The binder covers a surface of a GNAT family acetyltransferase from Eubacteriales that takes in a β-strand, the helices beside it and a stretch of loop rich in aromatic residues. The binder is a nanobody of 126 residues, numbered sequentially along its chain and not by an antibody scheme. Every structure and every effect on binding described here is computed, and none is measured.

Target sequence: MKKHINNREDADMCKAVIGQVKKDGVRYITATHDTKNPRSGGVMEQLGMHYKYSYKEQWQPKDILVTFRMYQLNFDGQEDWVYKEYWDRYSVHFIETDV

Starting nanobody: DVQLVESGGGLVQAGGSLRLSCAASGFTFSDYSMYWGRQAPGKGREWVSGINSDGSSTAYASSVKGRFTISRDNAKNTLYLQMNNLKPEDTALYYCVKDVLLPLGPSGMYIIIHYWGQGTQVTVSS

Predicted structure:
């Protein structure tokens, strides 16, 4: 069950959520998107998130290799810290230069 | 109110073991992926180990693989980290994190909100 959501509505909803989680004392958020949906990167940038790296994940049951981009926003001044779960979990990972 | 309360830290000799616990309340624990992170002075934050909601999938940072084991007991709303063969470089504040995955925006976009506890100090002496 998938909602049909345009980028403007998505950004407004996300800004409200981000504002509240910052008030709650959350120190960072991350986001991932399938590179086949490039509009998601624009929404993440509009929210102030920064691209950190890409990785490939093997999806079941079709054994489809999907490329994801990981974005991050730090609220607490730790701007050089990168959340490395997907980098460490997936053997195919890289930094794209034109994102 | 979401609460994550870590315990089980302390001072331990190199080669020793500790078991950390994270008591969770204020949410349906079994619906959420969780992880352990750590932060040492001068070394920044580090993701240590993660576990999905039903415990069927785990992952570890390369620095702890083979020595640490993450687990969860969904009936007790508790996340665990068994730490064996501890080294001085494992000295850190260890915190548990609740991941809230929000499938917001265009299809294929997920925002992850990382809620963390206050942490429990682990100090490994040489």
């Amino acid at each position: 069950m998938k909602k049909h959501i345009n980028n403007r509505e998505d950004a407004d909803m996300c800004k409200a959520v981000i504002g509240q989680v910052k008030k709650d004392g959350v120190r960072y958020i991350t986001a991932t998107h399938d590179t086949k949906n490039p509009r998601s990167g624009g929404v993440m940038e509009q929210l102030g998130m920064h691209y950190k790296y890409s990785y490939k994940e093997q999806w079941q049951p079709k054994d489809i290799l999907v490329t994801f981009r990981m974005y991050q926003l730090n609220f607490d001044g730790q701007e050089d810290w990168v959340y490395k779960e997907y980098w460490d979990r997936y053997s195919v990972h890289f930094i794209e230069t034109d994102v | 109110d979401v609460q994550l309360v870590e315990s089980g830290g302390g001072l331990v000799q190199a080669g020793g073991s500790l078991r950390l616990s994270c008591a969770a309340s204020g949410f349906t624990f079994s619906d959420y992926s969780m992880y352990w992170g750590r932060q040492a002075p001068g070394k920044g934050r580090e993701w240590v180990s993660g576990i999905n909601s039903d415990g069927s999938s785990t992952a570890y940072a390369s620095s702890v693989k083979g020595r640490f084991t993450i687990s969860r007991d969904n009936a007790k709303n508790t996340l665990y980290l068994q730490m064996n063969n501890l080294k001085p470089e494992d000295t850190a504040l260890y915190y548990c994190v609740k991941d809230v995955l929000l499938p917001l925006g265009p299809s294929g976009m997920y925002i992850i909100i990382h809620y963390w506890g206050q942490g429990t100090q682990v100090t490994v002496s040489s």

In the starting model, the binder's CDR3 pairs backbone to backbone with the target strand at T30, T32 and D34, and rests against the neighbouring helices. Binder residues Y35, R45 and W47 meet the target region from D76 to D88. Each step makes one swap in the parent sequence, meaning the best design so far, and is judged against that parent.

Problem. What does H114M, in the binder's CDR3, do to predicted binding?

Solution. The variant comes out far behind in the prediction and is dropped. Histidine lies against target Y28, I29, T30 and Y83 and forms a hydrogen bond with T30. Methionine has neither the flat ring nor the polar nitrogens, which may be the trouble, but the variant has no reliable placement from which to read new contacts.

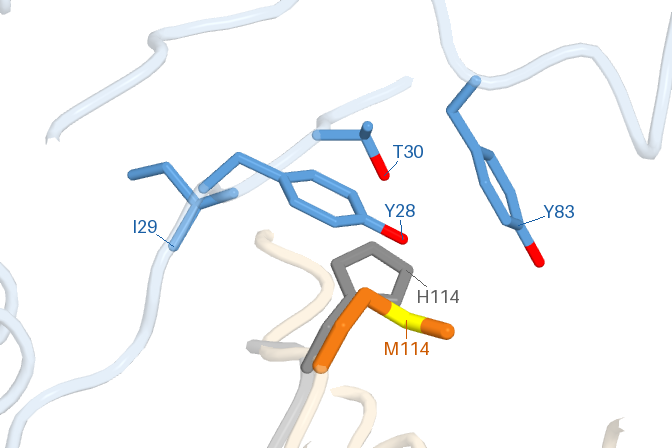
H114M beside target Y28, I29, T30 and Y83, with the old side chain gray, the new one orange and target residues blue. Only one of the repeated predictions is pictured each time, with dashes for its possible hydrogen bonds; the text goes by what most predictions agree on, which may be fewer bonds.

Problem. How does H114F, with a different ring at the same position, fare?

Solution. Predicted binding is greatly reduced, so histidine stays. Again the model cannot place the binder with confidence. Phenylalanine is flat, but it is larger than histidine and its side chain cannot hydrogen bond to target T30. A ring alone is evidently not enough.

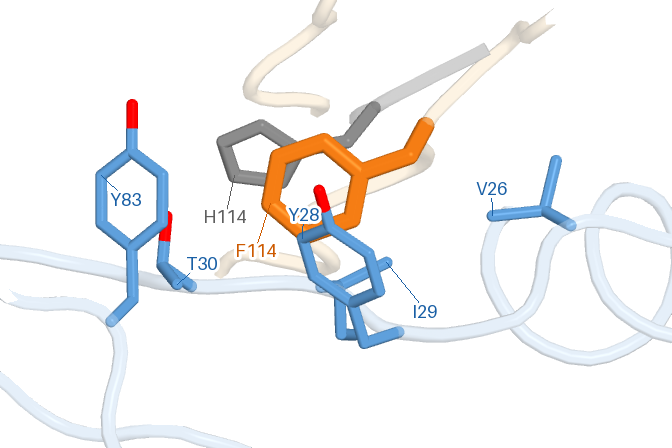
H114F, overlaid on the parent's pose, with target V26, Y28, I29, T30 and Y83.

Problem. What follows from D99T, which removes a negative charge near the start of CDR3?

Solution. Predicted binding is essentially unchanged, and the swap is not kept. The aspartate sits near target E85, a like charge, whereas threonine has no consistent partner on the target. Elsewhere, binder R45 comes to rest on target Y28. The repulsion may be weak, or relieving it may be offset by a cost that the contacts do not show.

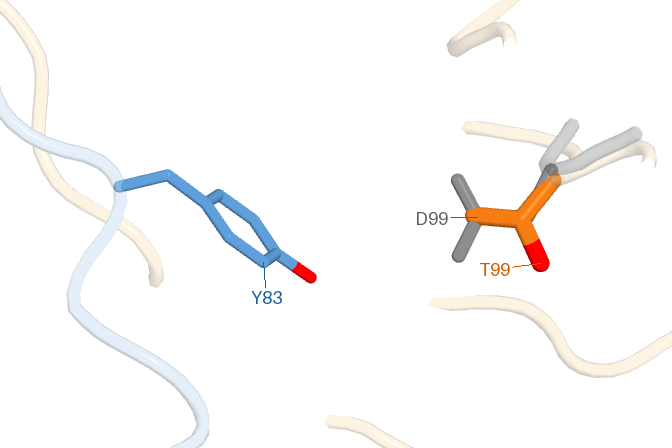
D99T, shown with target Y83.

Problem. Where does I112T, also in CDR3, leave the design?

Solution. It comes out ahead in the prediction and becomes the parent sequence. Both residues pair with target T30 through the backbone. Binder R45 gains a contact with target Y28, but that also happens with D99T to no benefit, so the contacts do not explain the gain. Threonine keeps isoleucine's branch at the β-carbon, which favors a strand conformation, and its smaller, more polar side chain may sit more easily here.

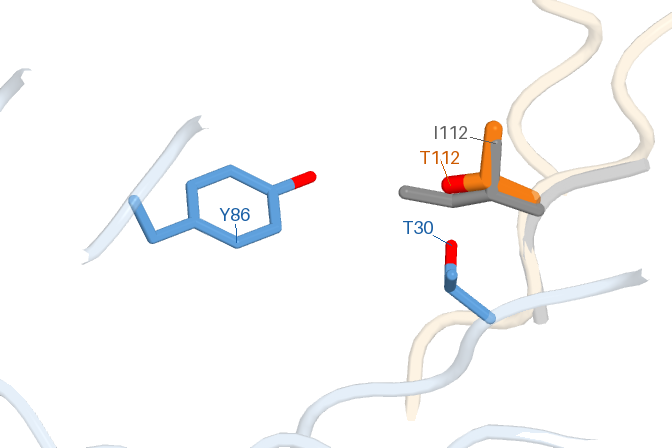
I112T, shown with target T30 and Y86.

Problem. With T112 in place, what is the effect of G108I in CDR3?

Solution. Predicted binding falls a long way, and glycine is retained. The glycine lightly brushes target T32, H33, D34 and N37, while isoleucine only grazes N37 and S40. Binder W47 picks up target D88, and binder R45 loses target Y28. Glycine can approach closely and adopt backbone angles that other residues find costly, so a side chain probably disturbs the loop's path beside the strand.

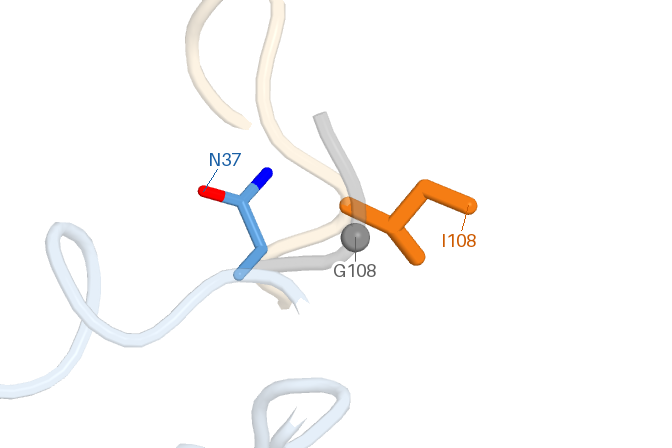
G108I, shown with target N37.

Problem. How does H114R, which puts a long, charged side chain in CDR3, compare with the parent?

Solution. It finishes far behind in the prediction and is set aside. Like histidine, arginine touches target Y28 and Y83 and hydrogen bonds to T30. It adds hydrogen bonds to Y83 and Y86 and trades packing on I29 for packing on T30. Binder L102 also reaches target V17, but the backbone pairing of binder Y110 with target T32 disappears. Fitting the longer side chain may pull the paired strands apart, a cost that extra hydrogen bonds do not repay.

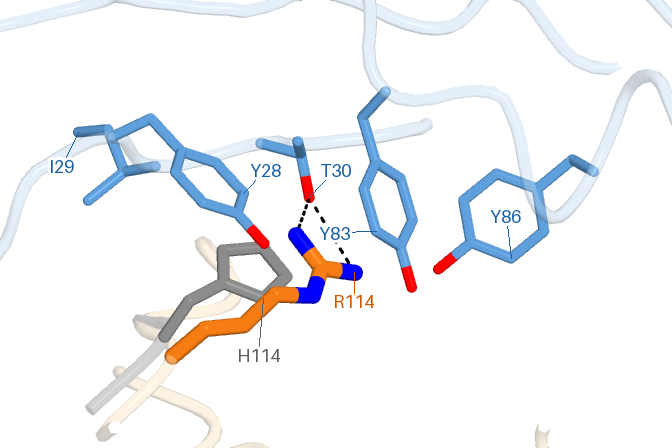
H114R among target Y28, I29, T30, Y83 and Y86.

Problem. What about H114L, an aliphatic residue closer to histidine in size?

Solution. Predicted binding is sharply reduced, and the parent stands. No trustworthy arrangement of the complex emerges. Leucine's side chain cannot reproduce the hydrogen bond to target T30 or present a ring to Y28 and Y83. Taken together, the swaps at this position suggest that the site needs compactness, flatness and polarity at once.

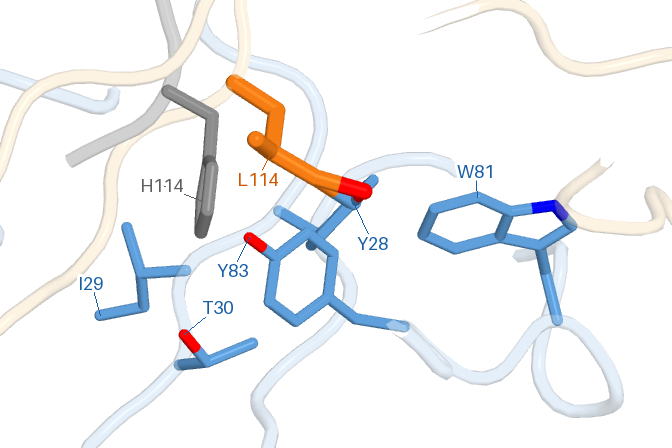
H114L, shown with target Y28, I29, T30, W81 and Y83.

Problem. Y35F removes a hydroxyl group from CDR1. What is the result?

Solution. The design comes out well behind in the prediction, a large loss, so tyrosine stays. Tyrosine hydrogen bonds to target Y28 and leans on Y83. Phenylalanine does neither and lies against E85 instead, while binder L102 gains target V17. Since the hydroxyl is the only chemical difference, it probably holds the ring in position against the target's tyrosines.

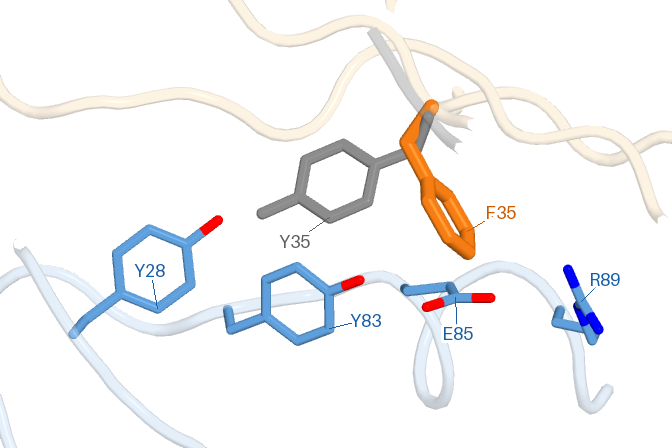
Y35F, shown with target Y28, Y83, E85 and R89.

Problem. What happens with M109I, in the middle of CDR3?

Solution. Predicted binding is improved, and I109 joins T112 in the parent sequence. Isoleucine nestles against the same target helix residues as methionine: S40, V43 and M44. Nearby, the backbone of binder S107 gains hydrogen bonds to target D10 and S40. A shorter, stiffer hydrophobic side chain plausibly fills this patch while letting the loop settle closer.

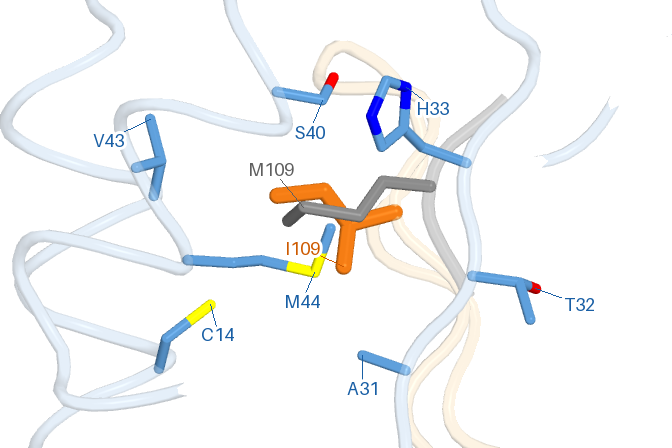
M109I, shown with target S40, V43 and M44 and neighbouring C14, A31, T32 and H33.

Problem. How does the new parent respond to A59Y, in CDR2?

Solution. The two come out about level in the prediction, and alanine is kept. Tyrosine preserves alanine's contact with target R89 and adds a hydrogen bond to it. Binder R45 gains packing on target R27, and binder W116 a hydrogen bond to target Y28. Against that, binder S107 loses its bond to target D10, and binder H114 its packing on target T30. These changes may simply cancel.

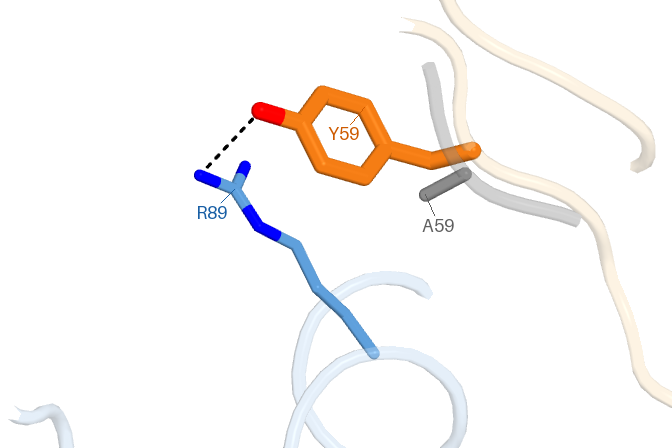
A59Y beside target R89.

Problem. Does T58I, one position earlier in CDR2, make a difference?

Solution. Predicted binding stays much the same, and the swap is not carried forward. Threonine and isoleucine both merely skim target R89, although binder S57 now hydrogen bonds to that arginine. As with A59Y, a new bond to R89 comes with no net benefit, perhaps because water competes well for an arginine at the edge of an interface.

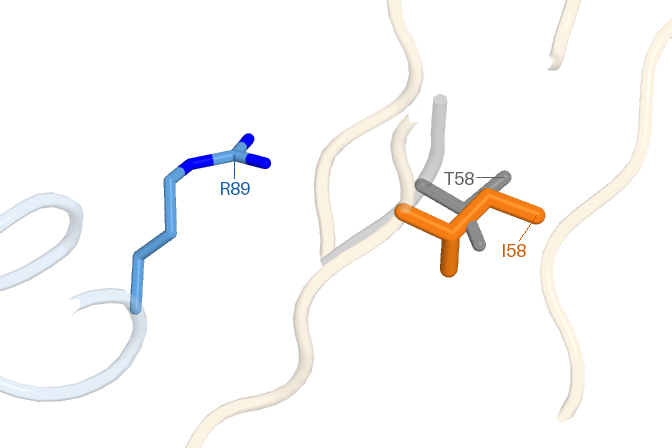
T58I beside target R89.

Problem. What does Y110H, an exchange of rings in CDR3, bring?

Solution. It comes out behind in the prediction, so tyrosine remains. The backbone pairing with target T32 survives, and the backbone of binder S107 even gains a hydrogen bond to target N37. These contacts do not account for the loss. Tyrosine's stronger preference for strands, or its larger ring, may help to support the loop.

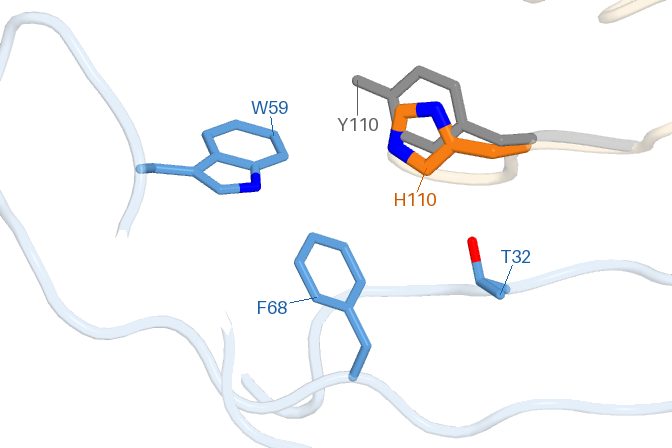
Y110H, shown with target T32, W59 and F68.

Problem. How does G108F, an aromatic residue in place of the CDR3 glycine, turn out?

Solution. Predicted binding is reduced, and glycine again stays. Its light contacts with target T32, H33, D34, N37 and S40 give way to a ring resting on N37, and binder S57 gains a hydrogen bond to target R89. The loss is smaller than with G108I, though the parents differ, so bulk alone is an unlikely explanation. Both side chains may hinder the loop's approach to the strand, with isoleucine's β-branch the more restrictive.

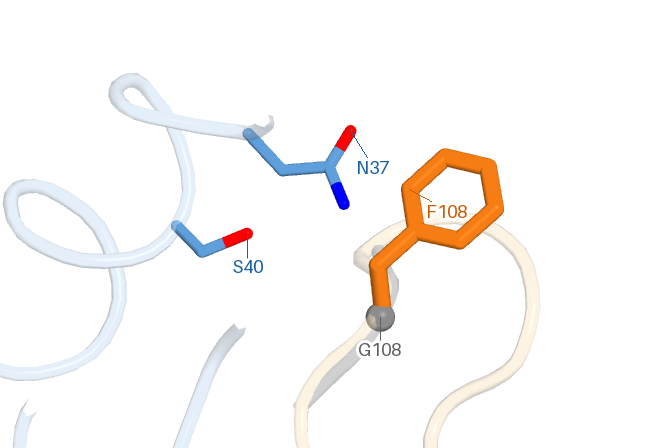
G108F, shown with target N37 and S40.

Problem. What is the outcome of I109Y in CDR3?

Solution. The variant trails far behind in the prediction and is discarded. Tyrosine still meets target S40 and M44 but loses V43. Binder S107 gives up its hydrogen bond to target D10, and binder Q39 its bond to target Q78. Binder R45 moves away from the like charge of target R27 and bonds through the backbone to W81, while binder W47 gains target D88. Such widespread shifts suggest that a broad, rigid ring does not fit the patch that accepts methionine and isoleucine.

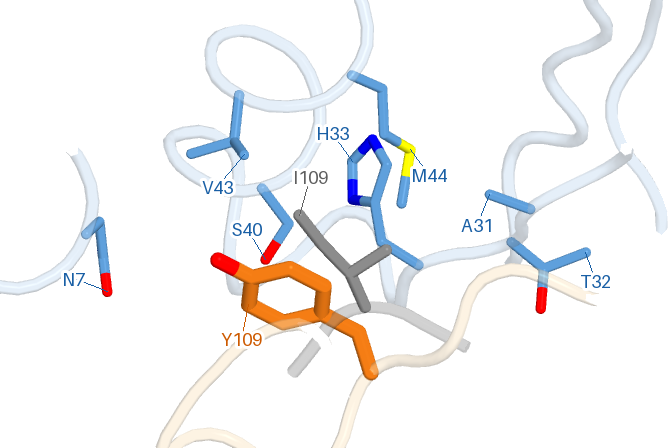
I109Y, shown with target S40, V43 and M44 and neighbouring N7, A31, T32 and H33.

Problem. How does T112L, in the strand segment of CDR3, compare?

Solution. Predicted binding drops steeply, and threonine is retained. Leucine keeps the backbone pairing with target T30 and adds packing on Y83, and binder W47 gains target D88. No lost contact explains the drop. The order of threonine, then isoleucine, then leucine would fit a site that prefers a small β-branched residue, with leucine's more distant branch perhaps crowding Y83.

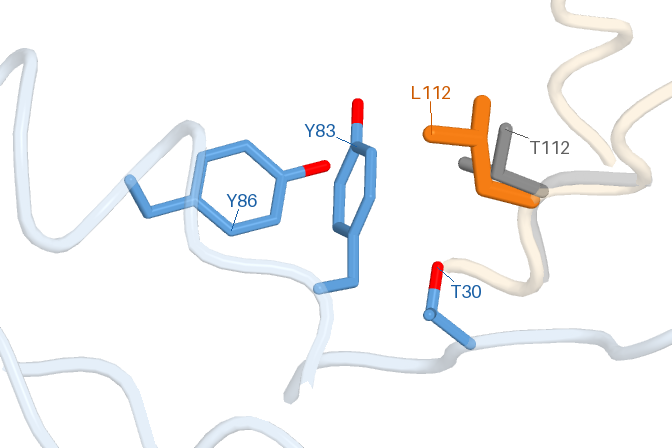
T112L, shown with target T30, Y83 and Y86.

Problem. What does P106I do in CDR3?

Solution. It falls behind in the prediction, and proline stays. Proline only just reaches target D10, whereas isoleucine presses on D10 and V43. Binder W116 gains a hydrogen bond to target Y28, but the bonds from binder S107 to target D10 and from binder Q39 to target Q78 are lost. Proline's rigid ring may shape the loop in a way that is worth more than the added packing.

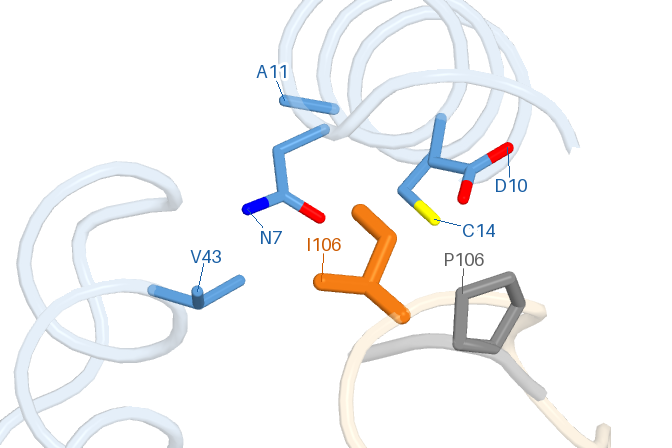
P106I, with the parent overlaid on the new pose, beside target N7, D10, A11, C14 and V43.

The best design overall carries M109I+I112T. It comes out far ahead of the starting nanobody in the prediction, and its interface is modelled with confidence.

Final sequence: DVQLVESGGGLVQAGGSLRLSCAASGFTFSDYSMYWGRQAPGKGREWVSGINSDGSSTAYASSVKGRFTISRDNAKNTLYLQMNNLKPEDTALYYCVKDVLLPLGPSGIYITIHYWGQGTQVTVSS

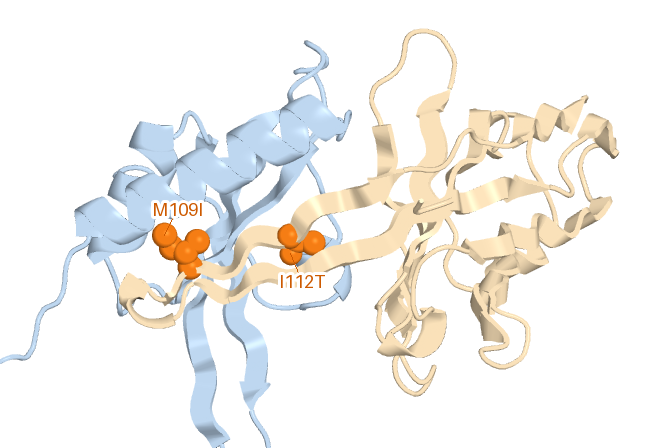
The whole final complex, with the target pale blue, the binder pale orange and the side chains changed by M109I+I112T as orange spheres.

Against this target, the predictions favor a CDR3 that pairs with the strand at T30 and T32 and is anchored on either side. One anchor is binder H114, whose compact polar ring bonds to target T30 beside Y28 and Y83, supported by binder Y35 with its hydroxyl intact. The other is binder position 109, where a medium aliphatic residue, isoleucine being the best tried, meets target S40, V43 and M44. Along the loop, the predictions favor proline at 106, glycine at 108, tyrosine at 110 and small, β-branched threonine at 112.

Binder residues L102, L104, I111 and I113 cover the target's M13, C14, V17, V21 and V26, and binder R45 forms a salt bridge with target D76, but no swap tests their importance. The swaps at binder positions 58, 59 and 99 make little predicted difference. The predictions argue against replacing H114, stripping the hydroxyl from Y35, or placing a bulky side chain at 108, an aromatic ring at 109 or leucine at 112, even when the swap creates new contacts.